How can a binder cover a surface where greasy side chains lie among charges and loop backbone? Burying the hydrophobic groups is favorable, but polar groups stripped of water need new partners. This was the problem posed by a largely helical site on an XRE family transcriptional regulator from Campylobacterota, and the binder was a nanobody.

Target sequence: MPSKYTDDSLEEFHRRIGLNVKLAREQKGITQLELSNMLGYKSVSVVSKAELCIERKYFGIDHLYQIAKVLDIDICDLIRTD

Starting nanobody: QVQLVESGGGLVQAGGSLRLSCAASRSDVSMYLVGWYRQAPGKQRELVADIVGNGVTTYADSVKGRFTIARDNAKNTAYLQMNSLKPEDTAVYYCNARLDEWETDRLWGQGTQVTVSS

Structure prediction before any mutation:
Amino acid sequence: MPSKYTDDSLEEFHRRIGLNVKLAREQKGITQLELSNMLGYKSVSVVSKAELCIERKYFGIDHLYQIAKVLDIDICDLIRTD
Amino acid sequence: QVQLVESGGGLVQAGGSLRLSCAASRSDVSMYLVGWYRQAPGKQRELVADIVGNGVTTYADSVKGRFTIARDNAKNTAYLQMNSLKPEDTAVYYCNARLDEWETDRLWGQGTQVTVSS
């Protein structure tokens, strides 16, 4: 795989953000549906797709702000890639 | 085309109260991440309060204990209850919200003037 290429680094960044949300949610003991309800979303679709970057759907900054607020965590924990 | 419509501003004496409303122009549109901002002449726009999801709120220090943000999902409307108003609260107040869960639209209202006389 072309791990030495930088053209995939934005996609990898999004995948790591999705993983960070998943891990933070699971540490709180919260399902994707429960998080979606806490965010006031109509369905689980945003959370389920963006955690895995399905169909090139990603968490944006406004999503991360809202998630950090409802989970009561530091937004930097959702953005950190290390 | 959807717009945010603000109402409830006006002239009030210090110590008085006002209730601002923010509604989407279509009743079938949900609002996400609703916030109230204000801008006084010669100053930068500042966050007053916002509300996330099912009730997690944030307030500017200058308004804590005096202002309350709330949502009424049945009316698809957000409110800013402003009590114990001070002359320094005089500003144009703006509502901001997302109307799409995927954050493709960010909308600002036109603003409503609040003037607090001493």
């Amino acid at each position: 795989m072309p791990s030495k290429y930088t053209d995939d680094s934005l996609e990898e960044f999004h995948r790591r953000i999705g993983l960070n949300v998943k891990l933070a949610r699971e540490q709180k003991g919260i399902t994707q549906l429960e998080l979606s309800n806490m965010l006031g979303y109509k369905s689980v679709s945003v959370v389920s797709k963006a955690e895995l970057c399905i169909e090139r759907k990603y968490f944006g900054i406004d999503h991360l702000y809202q998630i950090a607020k409802v989970l009561d965590i530091d937004i930097c924990d959702l953005i950190r890639t290390d | 085309q959807v717009q945010l419509v603000e109402s409830g501003g006006g002239l009030v004496q210090a110590g008085g109260s006002l209730r601002l409303s923010c509604a989407a122009s279509r009743s079938d549109v949900s609002m996400y991440l609703v916030g109230w901002y204000r801008q006084a002449p010669g100053k930068q726009r500042e966050l007053v309060a916002d509300i996330v999801g099912n009730g997690v709120t944030t307030y500017a220090d200058s308004v804590k204990g005096r202002f309350t943000i709330a949502r009424d999902n049945a009316k698809n409307t957000a409110y800013l209850q402003m009590n114990s108003l001070k002359p320094e609260d005089t500003a144009v107040y703006y509502c901001n919200a997302r109307l799409d869960e995927w954050e493709t639209d960010r909308l600002w209202g036109q603003g409503t003037q609040v003037t607090v006389s001493s």

All structures and outcomes here came from computation, and none was measured in an assay. Residues are numbered sequentially along each chain, without an antibody numbering scheme. Every mutation was in the nanobody, and each variant was compared with its parent, the best design up to that point.

## Variant 1

In CDR1, p.Leu33Val shortened a side chain that lay against the target's helical Tyr65 and Gln66. The variant was predicted to bind much more weakly and was dropped. Valine reached only Gln66, and the nanobody's Asp50 also stopped packing on Tyr65. Leucine's extra length probably helped cover that aromatic ring.

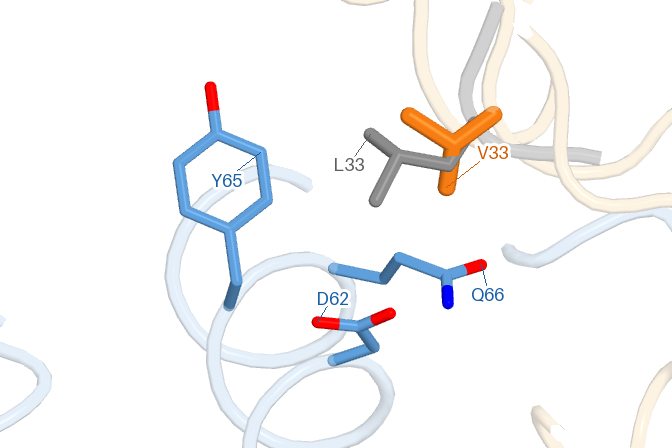
p.Leu33Val near Asp62, Tyr65 and Gln66, with the old side chain gray, the new one orange and target residues blue. The close-ups each come from a single predicted structure, whose polar contacts are dashed; only those that persist from model to model count as bonds in the text.

## Variant 2

The CDR1 mutation p.Ser30Thr added a methyl group to a residue that grazed the target's Lys42. Predicted binding was essentially unchanged, so the parent stayed. Threonine was just as peripheral, apparently leaving its methyl little to do.

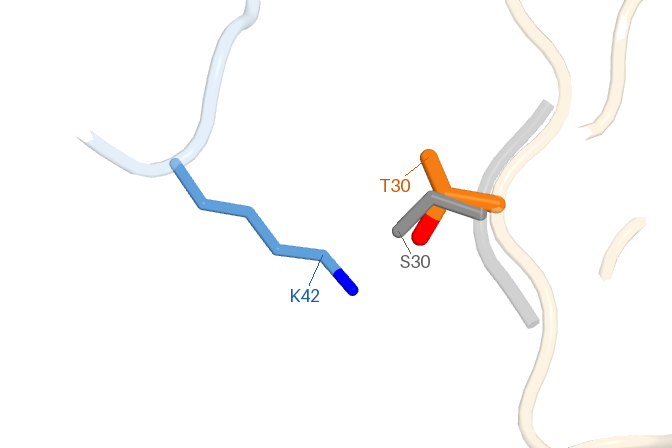
p.Ser30Thr beside the target's Lys42.

## Variant 3

Two loops changed in p.Asn54Gly + p.Arg98Phe. Asn54 in CDR2 had shared a backbone hydrogen bond with the target's Met38, while Arg98 in CDR3 had formed a salt bridge with the target's Asp62.

The pair was predicted to boost binding and became the parent. Gly54 kept the backbone bond, and Phe98 lay against Asp62 without a salt bridge. The nanobody's Val52 gained the target's Leu39 and Val70, and its Glu103 gained a hydrogen bond to Gln66. Closer hydrophobic packing may have helped, but this comparison could not apportion credit between the mutations.

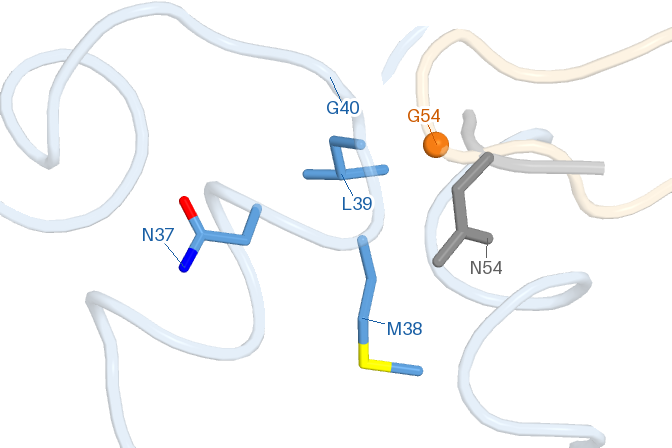
p.Asn54Gly beside target residues Asn37 to Gly40.

## Variant 4

With p.Tyr32Trp + p.Thr57Tyr, two side chains grew. Tyr32 had rested on the target's Tyr41, and Thr57 in CDR2 had only brushed its Lys69. Together they were predicted to diminish binding sharply, and neither was kept.

Trp32 touched Gly40 and Tyr41, while Tyr57 found no lasting partner. The nanobody's Val52 exchanged Leu39 and Val70 for Tyr65, and its Thr58 lost a hydrogen bond to Lys69. Either bulky ring might have displaced CDR2.

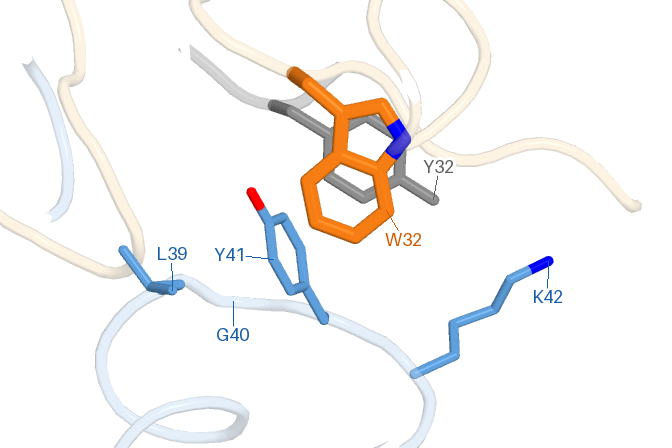
p.Tyr32Trp beside the target's Gly40 and Tyr41.

## Variant 5

In CDR3, p.Glu103Ser removed a carboxylate that hydrogen-bonded to the target's Tyr41, Gln66 and His63 backbone but sat near the like-charged Asp62. The variant was predicted to bind about as tightly as the parent, which remained. Serine merely packed against His63, so relief from repulsion perhaps offset the lost bonds.

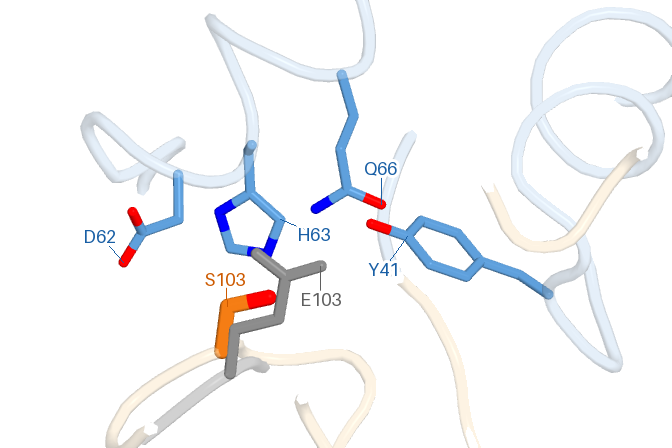
p.Glu103Ser among the target's Tyr41, Asp62, His63 and Gln66.

## Variant 6

Next, p.Glu103Asn replaced the same glutamate, with its hydrogen bonds and acidic neighbor, by a neutral amide. This variant was predicted to bind more tightly and was carried forward. Asn103 packed on the target's Asp62 and hydrogen-bonded to His63, which the nanobody's Trp102 also contacted. Like serine, asparagine removed the repulsion, but it retained a hydrogen bond, a plausible reason for the difference.

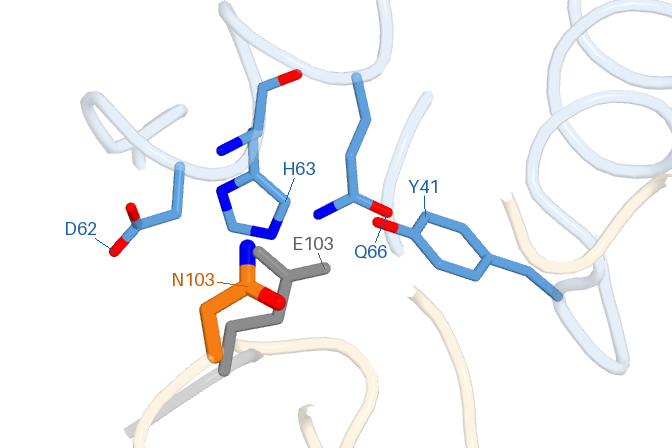
p.Glu103Asn with the target's Asp62, His63 and Gln66.

## Variant 7

Both mutations in p.Asp50Glu + p.Gly54Leu lay in CDR2. Asp50 had hydrogen-bonded to the target's Tyr65 and paired with its Lys69, and Gly54 had bonded to the Met38 backbone. The combination was predicted to diminish binding and was set aside.

Glu50 held Tyr65 but lost the salt bridge. Leu54 kept the backbone bond and touched Gly40, while the nanobody's Tyr32 left Gly40 and its Val52 left Leu39 and Val70. Either the broken ion pair or the looser packing could have been responsible.

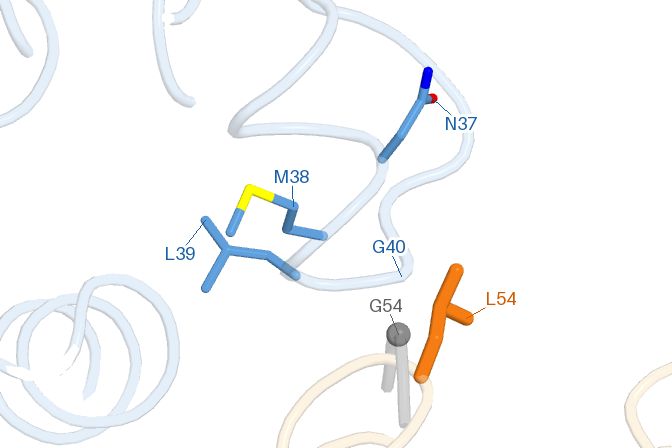
p.Gly54Leu near the target's Met38, Leu39 and Gly40.

## Variant 8

The mutation p.Gly53Asp put a charge in CDR2 where glycine had skimmed the target's Met38, Leu39 and Gly40. Predicted binding was far weaker, and the parent stood. No reliable pose emerged, so crowding by the new carboxylate was only a conjecture.

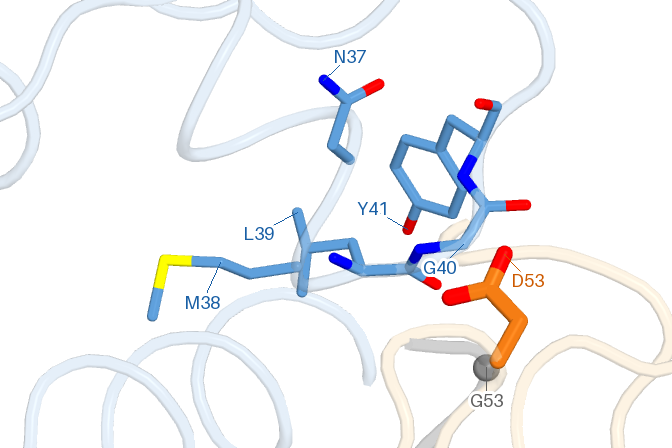
p.Gly53Asp laid onto the parent's pose, beside target residues Asn37 to Tyr41.

## Variant 9

With p.Gly54Asn, the residue bonded to the target's Met38 backbone reverted to its starting identity. The revertant was predicted to bind more weakly, so glycine stayed.

Asn54 added a hydrogen bond to the target's Asn37 backbone, yet three nanobody residues lost packing: Tyr32 on Gly40, Val52 on Leu39, and Glu101 on Val46. This isolated a benefit of Gly54, which probably let the loop settle closer than asparagine or leucine did.

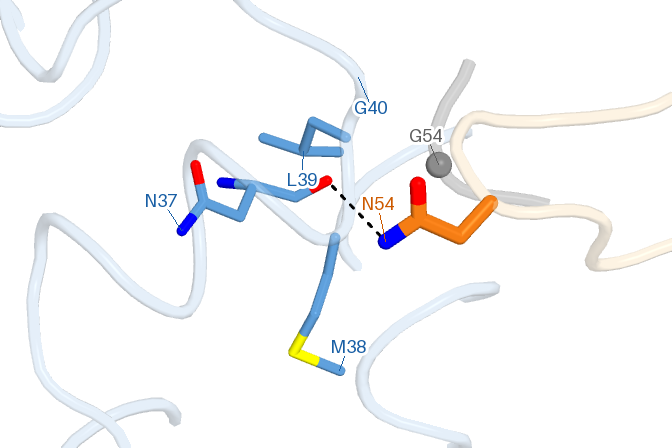
p.Gly54Asn alongside the target's Asn37 and Met38.

## Variant 10

In p.Leu33Gly + p.Gly53Ser, one mutation removed the side chain covering the target's Tyr65 and Gln66, and the other added one beside its Met38 to Gly40. The pair was predicted to diminish binding greatly and was discarded. The pose was too uncertain to interpret, although other substitutions at each position had already been unfavorable alone.

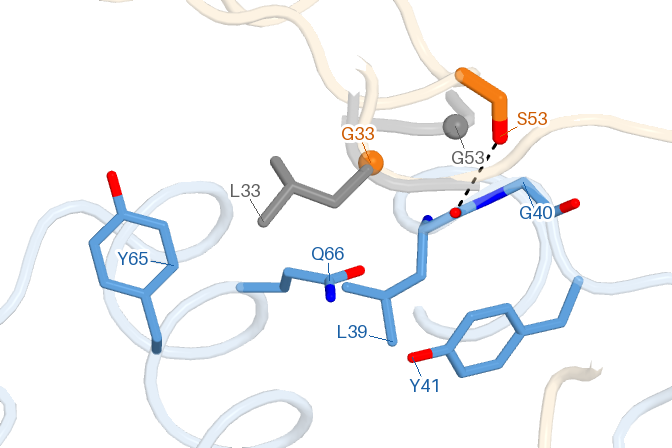
p.Leu33Gly + p.Gly53Ser with the target's Leu39, Gly40, Tyr65 and Gln66.

## Variant 11

In CDR2, p.Thr58Trp replaced a threonine hydrogen-bonded to the target's Lys69. Predicted binding hardly moved, and the parent was retained. Tryptophan made only glancing contact with the lysine, suggesting that the hydrogen bond had contributed little.

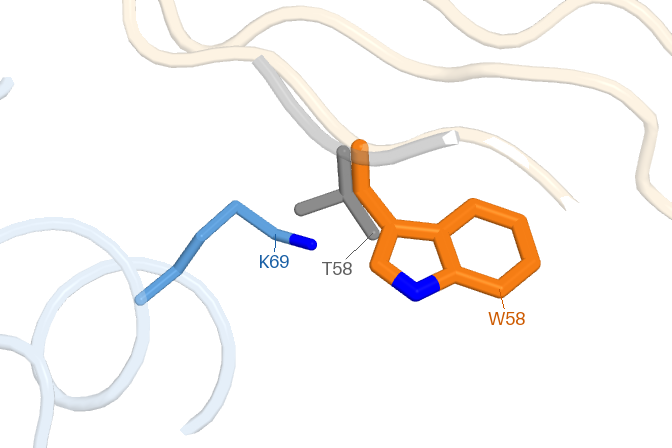
p.Thr58Trp next to the target's Lys69.

## Variant 12

The pair p.Gly53Tyr + p.Asn103Ser altered the glycine bordering the target's Met38 to Gly40 and the amide contacting its Asp62 and His63. This variant was predicted to bind far more weakly and went no further.

Tyr53 packed on Leu39 and Gly40, but the nanobody's Val52 lost Leu39 and its Val56 lost Val70. Ser103 had no steady partner. The ring may have propped CDR2 away, though both mutations could have contributed.

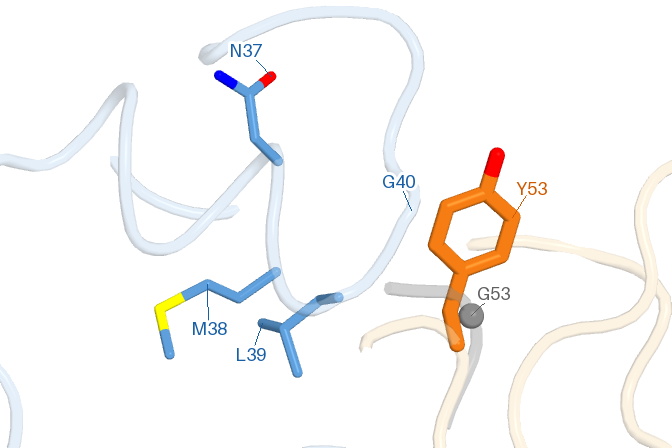
p.Gly53Tyr against the target's Leu39 and Gly40.

## Variant 13

In CDR3, p.Asp105Leu changed a residue with no stable target contact. It was predicted to boost binding, and the variant became the parent. Leucine made no stable contact either, so the contacts did not explain the gain.

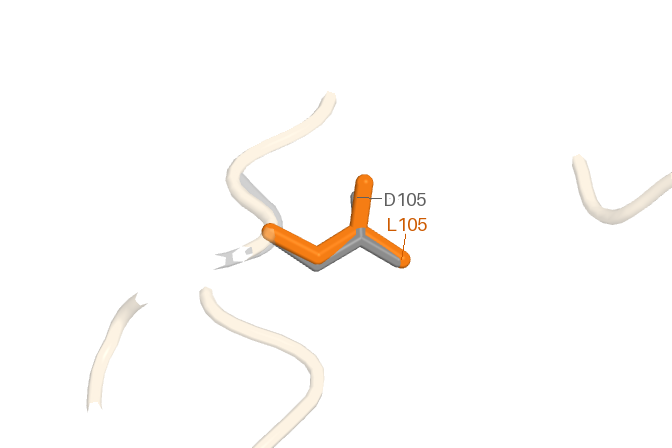
p.Asp105Leu, with no target residue near enough to draw.

## Variant 14

The CDR2 mutation p.Val52Ile enlarged a side chain nestled among the target's Leu39, Gln66, Lys69 and Val70. The variant was predicted to bind about as well as the parent, so valine stayed. Isoleucine touched the same residues, and the patch seemed to accept either branched side chain.

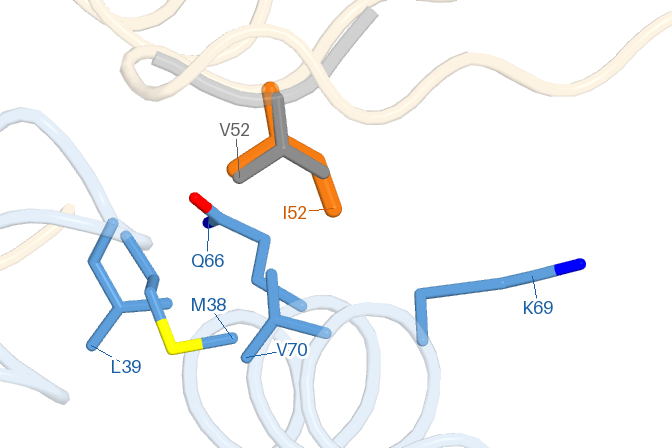
p.Val52Ile among the target's Leu39, Gln66, Lys69 and Val70.

## Variant 15

With p.Gly53Lys, a long, positive side chain replaced the glycine near the target's Met38 to Gly40. It was predicted to diminish binding and was not adopted. Lys53 packed on Gly40 and hydrogen-bonded to its backbone, but the nanobody's Gly54 lost its bond to Met38 and its Tyr32 lost Gly40. Accommodating a side chain here apparently cost the neighbors their fit.

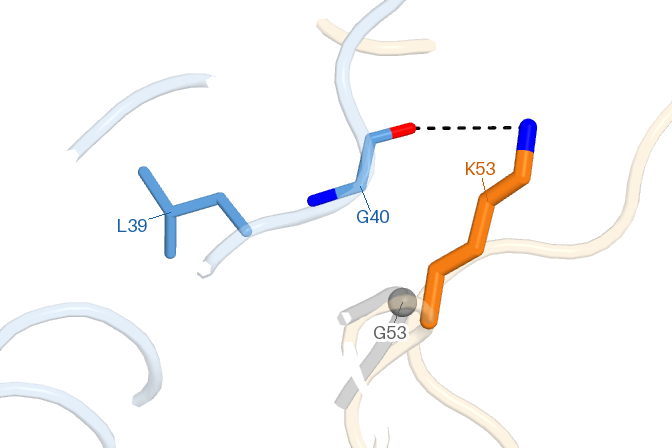
p.Gly53Lys by the target's Leu39 and Gly40.

## Variant 16

In CDR3, p.Trp102Asn removed an indole that lay against the target's Val46, Ala50, Lys57 and His63. The resulting nanobody was predicted to bind more weakly, and tryptophan stayed. Asn102 only grazed Val46 and His63, although its neighbor Asn103 gained a hydrogen bond to the target's Gln66. A small amide presumably could not cover this broad, partly hydrophobic surface.

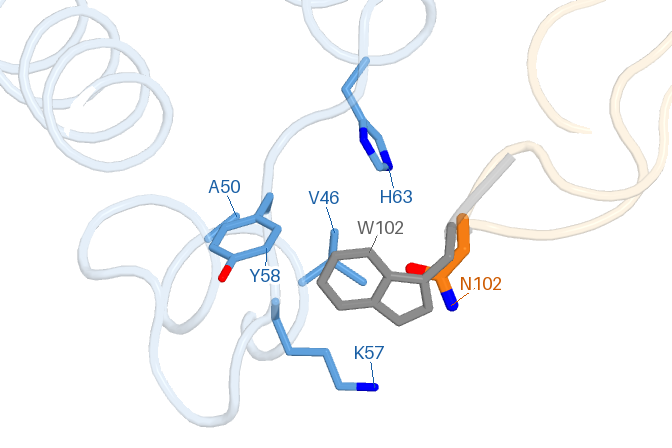
p.Trp102Asn facing the target's Val46, Ala50, Lys57 and His63.

## Variant 17

The combination p.Leu33Val + p.Gly53Lys revisited the leucine on the target's Tyr65 and Gln66 and the glycine by its Met38 to Gly40. Binding was predicted to be much weaker, leaving the parent in place. Val33 again missed Tyr65, Lys53 lay on Gly40, and the backbone bond to Met38 disappeared. The nanobody's Val52 also lost Gln66. Both defects seen singly appeared to persist.

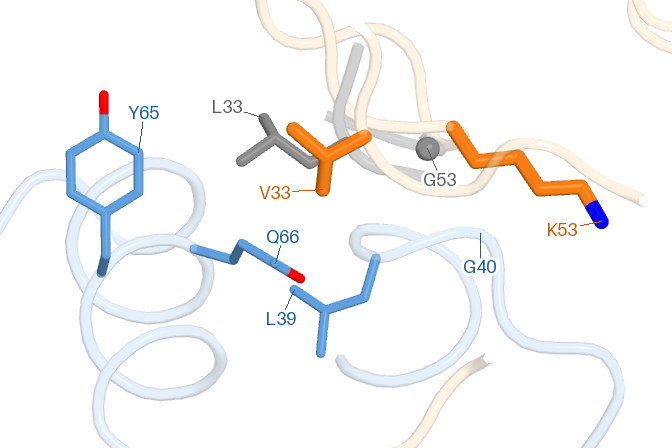
p.Leu33Val + p.Gly53Lys with the target's Leu39, Gly40, Tyr65 and Gln66.

## Variant 18

The mutation p.Gly53Asp was tested again, now in the parent carrying Leu105, at the glycine skirting the target's Met38 to Gly40. It was predicted to diminish binding severely and was dropped. This time a pose emerged, with Asp53 against Gly40 and the nanobody's Val52 parted from Leu39. Since acidic and basic residues both fared poorly here, limited room seemed the likelier cause.

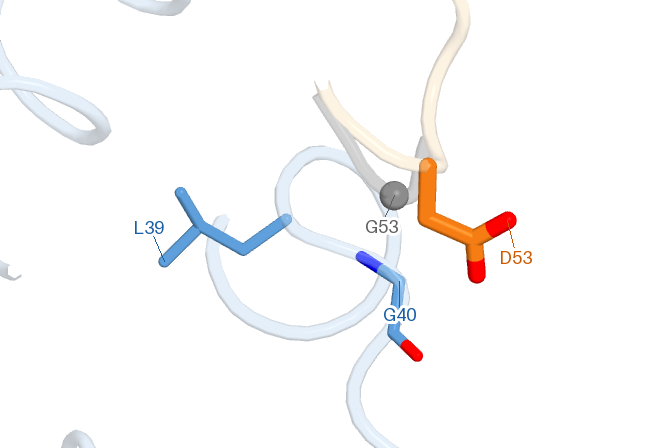
p.Gly53Asp beside the target's Leu39 and Gly40.

## What the predictions favored

The best design carried p.Asn54Gly + p.Arg98Phe + p.Glu103Asn + p.Asp105Leu. It was predicted to bind far more tightly than the starting nanobody, with a confidently modelled interface.

Final nanobody: QVQLVESGGGLVQAGGSLRLSCAASRSDVSMYLVGWYRQAPGKQRELVADIVGGGVTTYADSVKGRFTIARDNAKNTAYLQMNSLKPEDTAVYYCNAFLDEWNTLRLWGQGTQVTVSS

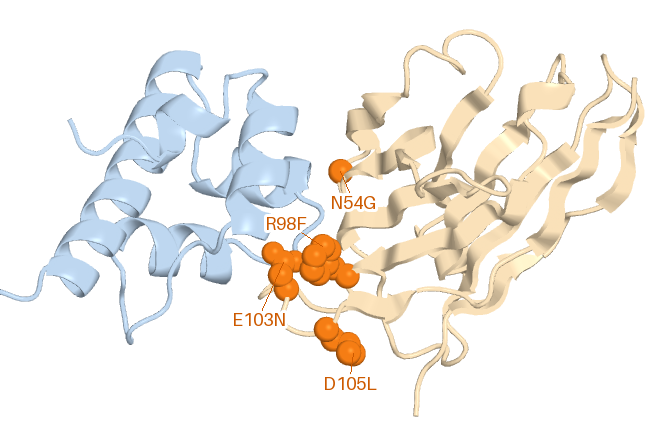
The final complex, with the target pale blue, the nanobody pale orange and side chains that differ from the start as orange spheres.

The predictions favored hydrophobic cover at three places: nanobody Leu33 on the target's Tyr65 and Gln66, valine or isoleucine at 52 on its Leu39 and Val70, and Trp102 across its Val46, Ala50 and His63. Near the target's Asp62 and His63, they preferred a neutral amide at 103. Leu105 helped for reasons unknown, and Phe98 was never tested alone. The nanobody's Asp50, bonded to Tyr65 and Lys69, and Glu101, against Tyr41 and Val46, remained in the interface without individual tests. Positions 30 and 58 tolerated the substitutions tried.

The changes to avoid were shrinking nanobody residues 33 or 102 and adding side chains at 53 or 54. Beside the target's Met38 to Gly40, the predictions favored two glycines and a close backbone approach, even over side chains that made new hydrogen bonds.